The target is a nucleotidyl transferase AbiEii/AbiGii toxin family protein from Pseudomonadota, or possibly one domain of it.

Target sequence: MSSNFALKIHALLCRPYLKGRDWYDFNWYVKHRVQPNLPHLQAALLQLGPWKNERITVDMDWLRHAMMEKIASVDWNEAAMDVERFLKPAEQQSLRLWRERFFESKVESLMRRG

Starting minibinder: QVLSREEYLEILREYGQPLSPRSRRYMERFIRNRRGISFTREQFIRWIEYAALADAGYLYEEEDALQ

Folding the sequences together gives this model.
Amino acid sequence: MSSNFALKIHALLCRPYLKGRDWYDFNWYVKHRVQPNLPHLQAALLQLGPWKNERITVDMDWLRHAMMEKIASVDWNEAAMDVERFLKPAEQQSLRLWRERFFESKVESLMRRG
Amino acid sequence: QVLSREEYLEILREYGQPLSPRSRRYMERFIRNRRGISFTREQFIRWIEYAALADAGYLYEEEDALQ
Repeated sequence: MSSNFALKIHALLCRPYLKGRDWYDFNWYVKHRVQPNLPHLQAALLQLGPWKNERITVDMDWLRHAMMEKIASVDWNEAAMDVERFLKPAEQQSLRLWRERFFESKVESLMRRG
Repeated sequence: QVLSREEYLEILREYGQPLSPRSRRYMERFIRNRRGISFTREQFIRWIEYAALADAGYLYEEEDALQ
């Protein structure tokens, strides 16, 4: 699970379009206290995306900063609408919580468990 | 350093010709928000290049199929 979470985080940071499912899955990983495989994430960032071939050190501080910046850029109403049709009715209730501060709190929860 | 909105738009004009209309529009919205990720010039250019490859179907879109 830790490597799959790392791949999801790479998608969240680098995907050049909004995919609400990525944010739904992020919330699932944080809720289930999965820690991301940071060496795997670093390798993926080196190979693909804006940080390709850069010497970056991906630790939890780097990750916190990158995720907080990304969260600030997202249209959360649009993200919720994008994923809604793929969710069961009971799951759709959680989409009412989707806003910048909700996901910021999830990043903080990830940092405290690490 | 954080680039200005105008600097990001200039880079997008210069390097963004291969982008699909959807990817270009997404990046324009990213620039408008200004609260988002603080890419350097080189990072933003690489992001455009990555997006152009994804638009052409050469990347990553199949990652979700491995779930």

All structures and binding effects here are computed predictions, not measurements.

How do the binder swaps Arg29Met and Leu59Gln change binding? They leave predicted binding about as it is, and the starting design remains the running best. In the binder's second helix, Arg29 forms salt bridges with target Asp75 and Glu78, whereas methionine only grazes Glu78. Loop position 59 loses a faint contact with target Leu48. These bridges appear dispensable, perhaps because water competes for the charges.

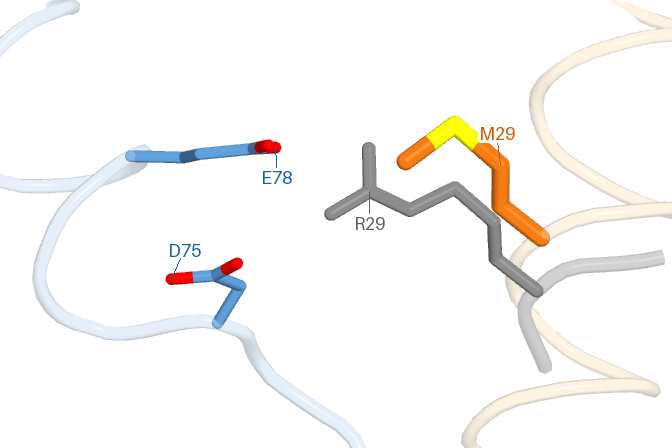
Arg29Met beside target Asp75 and Glu78, with the old side chain gray, the new one orange and target residues blue. Throughout, dashed lines are the polar contacts of just the one model drawn; the description keeps to bonds found in a majority of the models.

Does the Phe30Gly, Ile37Pro mutant enhance binding? No, predicted binding is essentially unaltered. Glycine gives up the phenylalanine's packing against target Ser73, and neither residue at loop position 37 makes steady contact. Binder Arg35 and Ser38 also lose their bonds to target Glu100 and Glu69, so these contacts seem to matter little here.

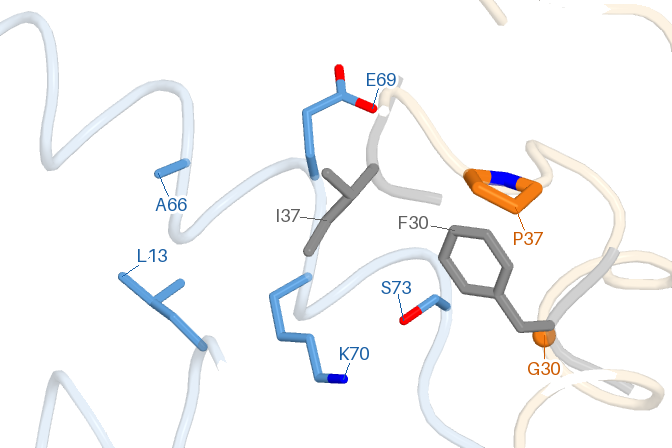
Phe30Gly and Ile37Pro with target Leu13, Ala66, Glu69, Lys70 and Ser73.

Could Gln43Phe with Glu61Tyr cost the binder some grip? Yes, the predicted grip loosens greatly. Phe43, in the third helix, cannot make the glutamine's hydrogen bond to target Glu54. It packs against target Pro50 and Trp51, which binder Phe39 now leaves, suggesting that the rings compete for one spot. Loop residue Tyr61 gains a hydrogen bond to target His10 and some packing, yet the pair still fares poorly.

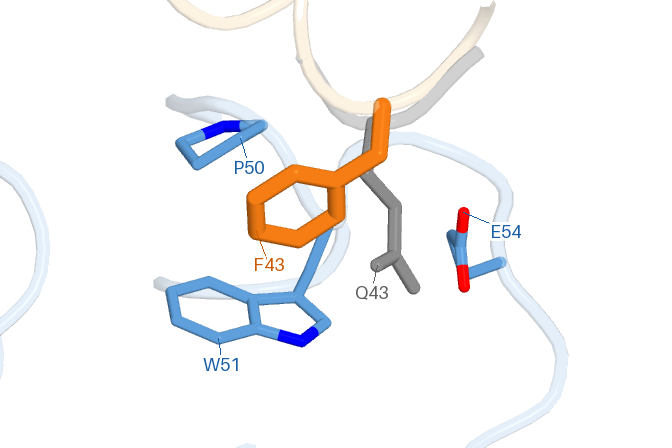
Gln43Phe with target Pro50, Trp51 and Glu54.

Good or bad for binding: Tyr15His with Ile37Met? Good, by prediction, and both swaps enter the running best. Position 15, in the first helix, makes no steady target contact before or after, and Met37 merely brushes target Glu69. The contacts do not explain the gain.

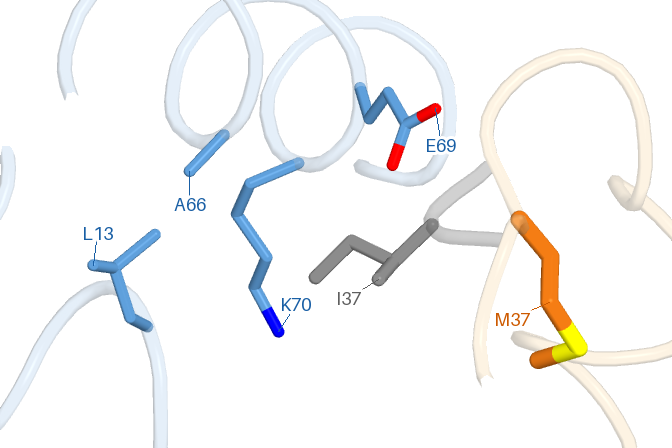
Ile37Met with target Leu13, Ala66, Glu69 and Lys70.

What do Arg46Lys and Ala65Leu do to binding? They leave it roughly unchanged in the model, so neither is kept. Like arginine, Lys46 pairs with target Glu54 and hydrogen bonds to the backbone of target Pro50, and it adds a backbone bond to target Lys52. One long positive side chain apparently stands in for another. Position 65 has no steady contact either way.

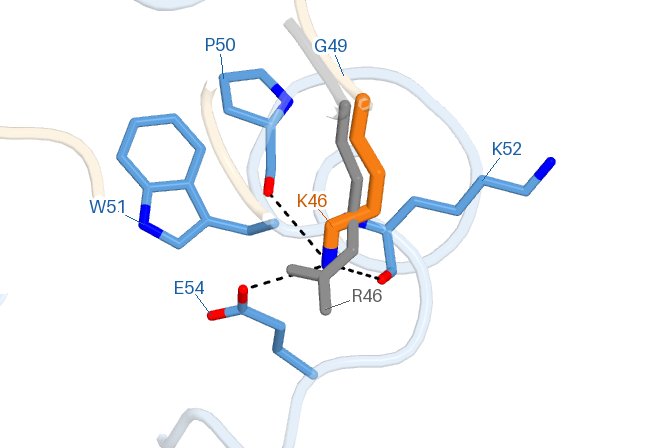
Arg46Lys with target Pro50, Lys52 and Glu54.

Does the Asn33Ser, Leu59Ile mutant bind more tightly? No, computed binding stays about level, and the running best stands. Loop residue Ser33 settles against target Ser73, which asparagine only skims. Ile59, like leucine, hardly reaches target Leu48. Both swaps largely preserve the side chain's character, which may explain the indifference.

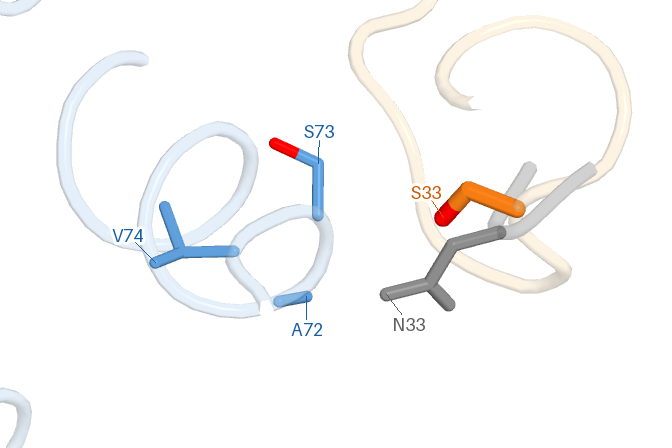
Asn33Ser with target Ala72, Ser73 and Val74.

Could Tyr26Met with Gln43Val weaken the binder's hold? Yes, the modelled hold weakens. Tyr26, in the second helix, lies against target Pro16, Tyr17 and Leu18 and hydrogen bonds to target Lys70. Methionine, with neither ring nor hydroxyl, keeps only Pro16. Val43 retains the packing at its site but loses the hydrogen bond to target Glu54. Either loss could outweigh the packing gained elsewhere.

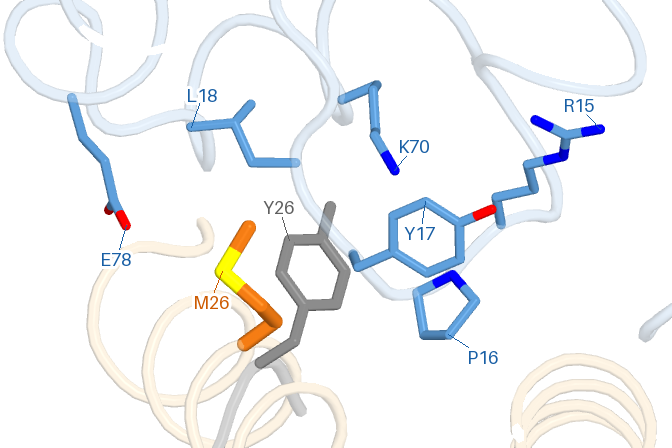
Tyr26Met with target Pro16, Tyr17, Leu18 and Lys70.

Good or bad for binding: Tyr26Leu with Gly36His? Very bad, the prediction says. Of the tyrosine's partners, Leu26 keeps only target Tyr17, while loop residue His36 loses the glycine's light contact with target Glu69 and Ala72. The binder also shifts its pose. Hydrophobicity alone seems insufficient at position 26, though the histidine may share the blame.

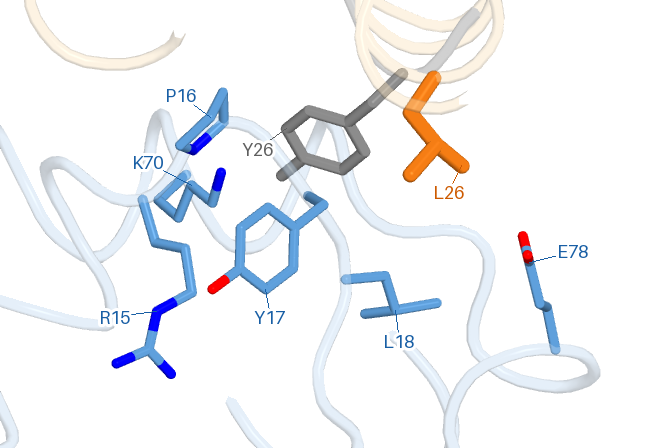
Tyr26Leu with target Pro16, Tyr17, Leu18 and Lys70.

How do Glu42Arg and Arg46Asn affect binding? They boost predicted binding, and both join the running best. Glu42 has no steady contact, but Arg42 forms a salt bridge with target Glu54 and a hydrogen bond to the backbone of target Asn53. One helical turn along, Asn46 gives up its predecessor's bridge to Glu54 and bonds to the backbone of both target Pro50 and Lys52. The swaps plausibly cooperate, one supplying the charge and the other an amide suited to the loop's backbone.

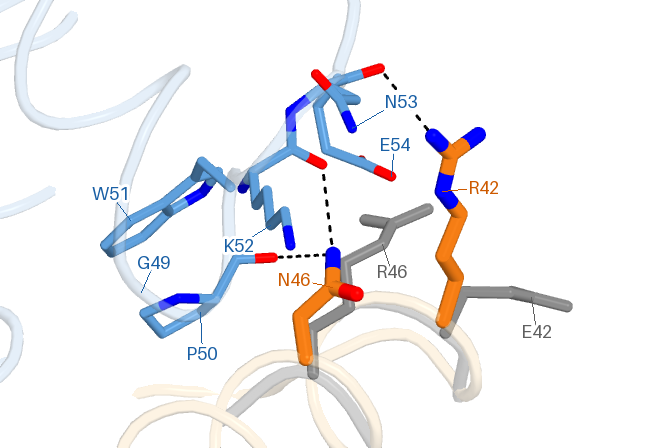
Arg46Asn and Glu42Arg with target Pro50, Lys52, Asn53 and Glu54.

Does the Ala54Val, Leu59Ile mutant enhance binding? Yes, it is predicted to, and it becomes the running best. In the third helix, valine reaches target Pro16 where alanine makes no steady contact, although binder Trp47 loses its packing there. Ile59 still only grazes target Leu48. The new nonpolar contact with the proline ring is the likelier cause, but valine is not tested alone.

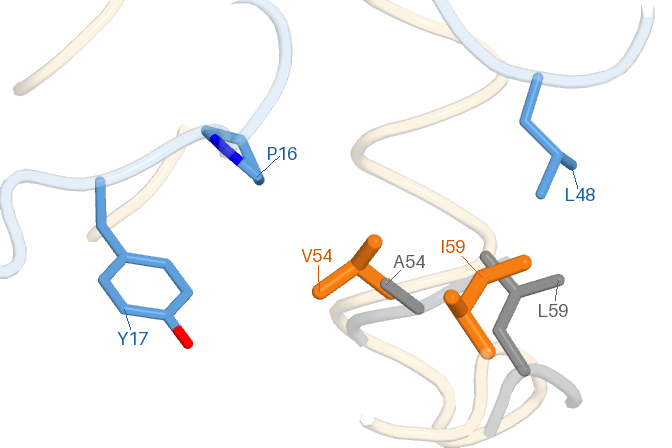
Ala54Val and Leu59Ile with target Pro16, Tyr17 and Leu48.

Could Ser23Glu with Val54Phe cost some grip? Yes, the computed grip loosens. Glu23 presses on target Pro16, which serine only brushes, and Phe54 reaches target Tyr17 as well as Pro16. Meanwhile binder Arg42 loses its bond to target Asn53. The extra bulk, or a charge beside the nonpolar proline, may suit this patch poorly.

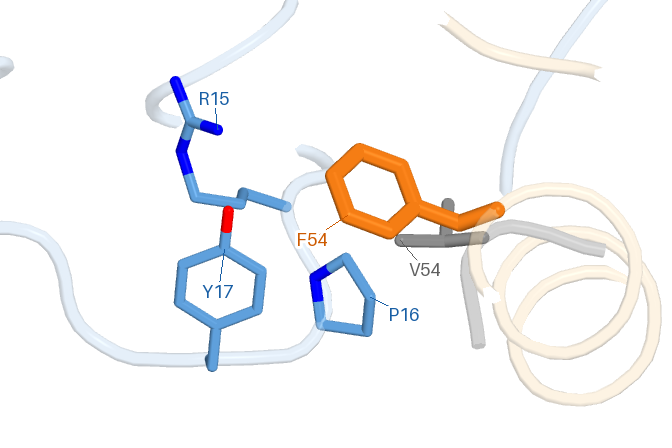
Val54Phe with target Arg15, Pro16 and Tyr17.

Good or bad for binding: Gly36Phe with Ala51Glu? Bad, by a wide predicted margin. Phe36 gains packing on target Ala72. Glu51, in the third helix, meets target Pro16 as alanine does, but brings a charge to a nonpolar contact. Binder Tyr26 and Arg42 lose their hydrogen bonds to target Lys70 and Asn53, suggesting that one or both larger side chains disturb the fit.

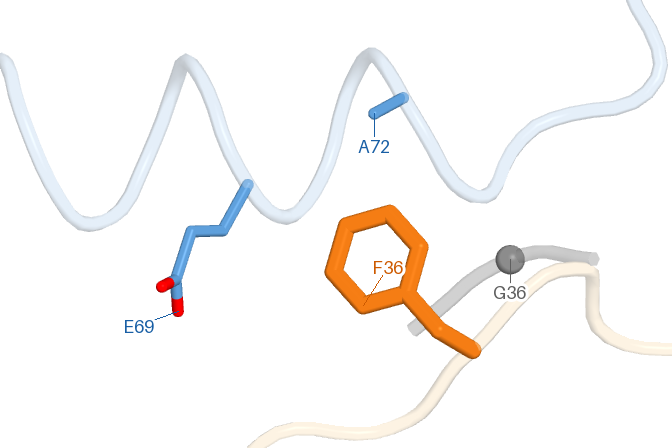
Gly36Phe with target Glu69 and Ala72, the old binder overlaid on the new pose.

What happens to binding with Met37Arg and Ala51Leu? It erodes sharply in the prediction. In the running best, Met37 now nestles against target Trp51, Glu69 and Lys70. Arginine bonds to the backbone of target Leu13, but leaves Trp51 and puts a positive charge near Lys70. Leu51 still touches target Pro16, while binder Tyr26 loses target Leu18 and Lys70. Repulsion, crowding or both could be responsible.

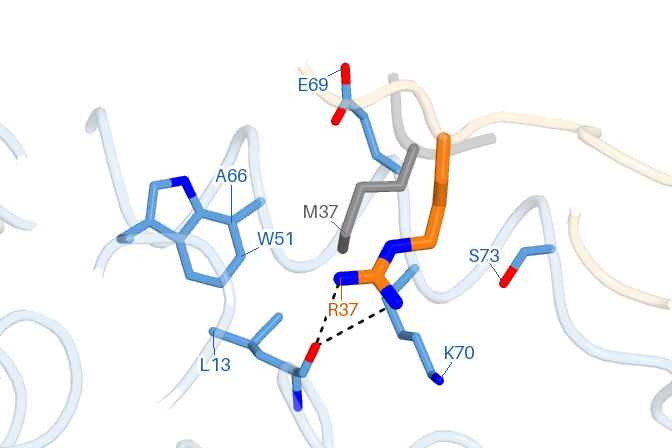
Met37Arg with target Leu13, Trp51, Glu69 and Lys70.

Does the Gln43His, Ala51Glu mutant strengthen binding? No, predicted binding falls steeply. The swaps replace the binder's glutamine at target Pro50 and Glu54 and its alanine at target Pro16. The model cannot place this mutant reliably, so no new contacts can be offered as an explanation.

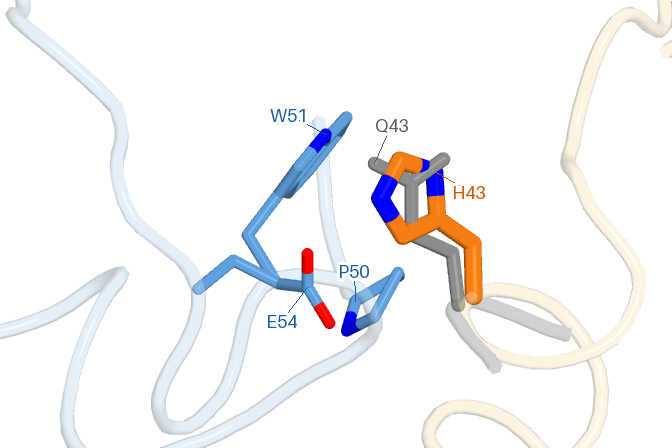
Gln43His with target Pro50, Trp51 and Glu54.

Could Arg35Phe with Glu62Asp loosen the grip? Yes, a looser grip is expected. Loop residue Phe35 keeps the packing on target Ala72 but cannot pair with target Glu100. In the fourth helix, Asp62 gains a salt bridge to target Arg15 as binder Glu63 loses its own, and it sits near the like charge of target Asp22. The charge pairing looks poorer overall, though the Glu100 bridge disappears harmlessly in the Phe30Gly, Ile37Pro mutant.

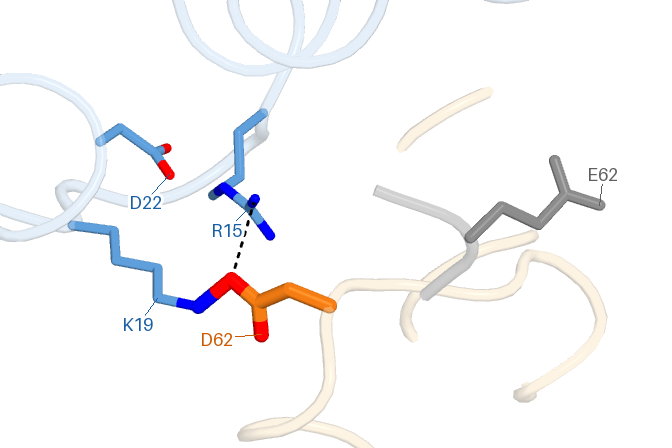
Glu62Asp with target Arg15, Lys19 and Asp22, the old binder overlaid on the new pose.

Good or bad for binding: Asn46Leu with Tyr50Ala? Decidedly bad in the model. Leu46 packs against target Pro50 and Lys52, but its side chain cannot hydrogen bond to their backbone. Tyr50 covers target Cys14, Leu48 and Gly49, whereas alanine reaches only Leu48. The third helix thus loses both polar anchoring and broad packing, and either may matter.

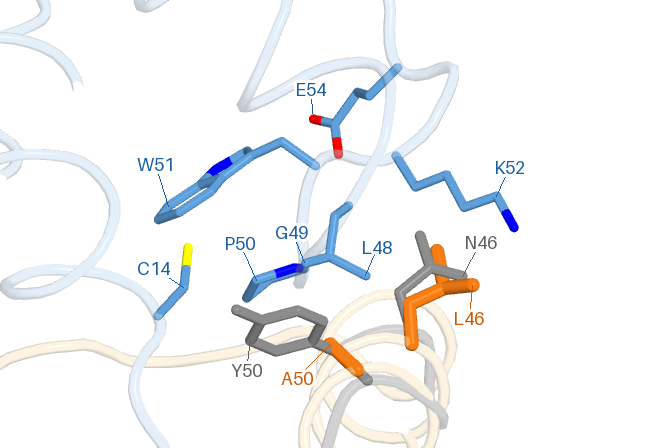
Asn46Leu and Tyr50Ala with target Cys14, Leu48, Gly49, Pro50 and Lys52.

How do Phe39Pro and Leu66Gln alter binding? They erode predicted binding. Loop residue Phe39 rests on target Pro50 and Trp51, while proline makes no steady contact. Gln66 adds only a glancing touch on target Arg21. The missing aromatic packing is a likely cause, although binder Asn33 and Glu63 also lose their bonds to target Ser73 and Arg15.

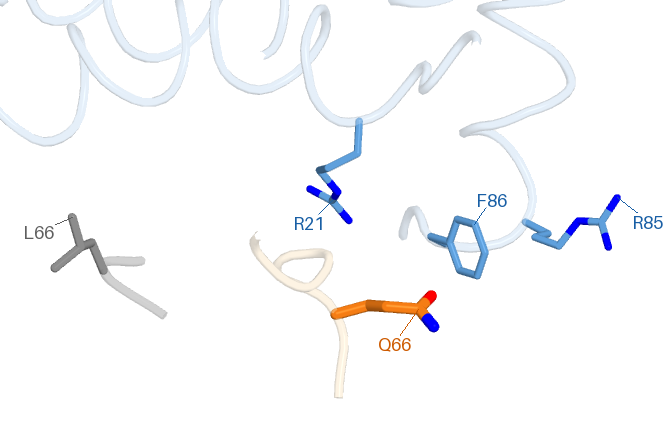
Leu66Gln with target Arg21, Arg85 and Phe86, the old binder overlaid on the new pose.

Does the Arg35Ser, Ala51Met mutant improve binding? No, it greatly reduces predicted binding. Ser35 exchanges the salt bridge with target Glu100 for a hydrogen bond to the backbone of target Ala72. Met51 contacts target Pro16, but binder Val54 no longer does. Every mutant that enlarges Ala51 fares far worse, which suggests tight space there, although each carries a second swap.

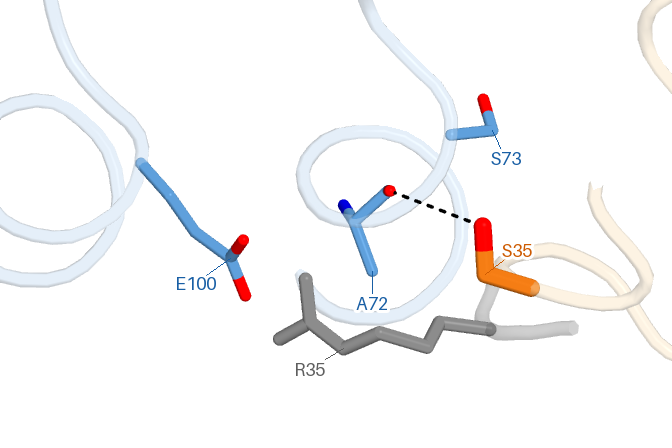
Arg35Ser with target Ala72, Ser73 and Glu100.

The overall best design carries Tyr15His, Ile37Met, Glu42Arg, Arg46Asn, Ala54Val and Leu59Ile. It is predicted to bind far better than the starting design, with a confidently modelled interface.

Final sequence: QVLSREEYLEILREHGQPLSPRSRRYMERFIRNRRGMSFTRRQFINWIEYAALVDAGYIYEEEDALQ

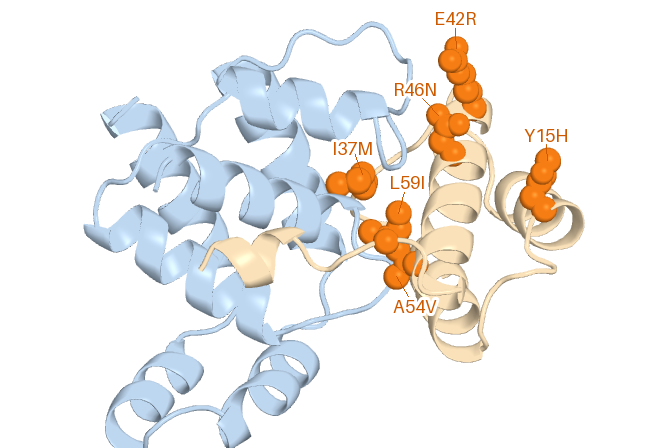
The final complex, with the target pale blue, the binder pale orange and side chains that differ from the start as orange spheres.

Although paired swaps leave individual roles uncertain, the predictions favor a close fit to two target loops. At the loop around target Pro16, they favor binder Tyr26, with its ring for packing and hydroxyl for target Lys70, beside a small Ala51 and a modestly sized, nonpolar Val54.

Along target Leu48 to Glu54, they favor aromatic packing from binder Phe39 and Tyr50, together with Trp47, which is never swapped. Polar side chains complete this patch: binder Gln43 bonds to target Glu54, Asn46 to the loop's backbone, and Arg42 supplies a positive charge. An uncharged Met37 suits the neighboring surface of target Trp51 and Lys70.

The predictions disfavor enlarging binder Gly36 or Ala51, removing the rings at 26, 39 or 50, replacing Gln43 or Arg35, and bringing like charges near target Lys70 or Asp22. Binder positions 29, 30, 33, 59 and 65 appear more forgiving, and extra contacts alone do not guarantee better predicted binding.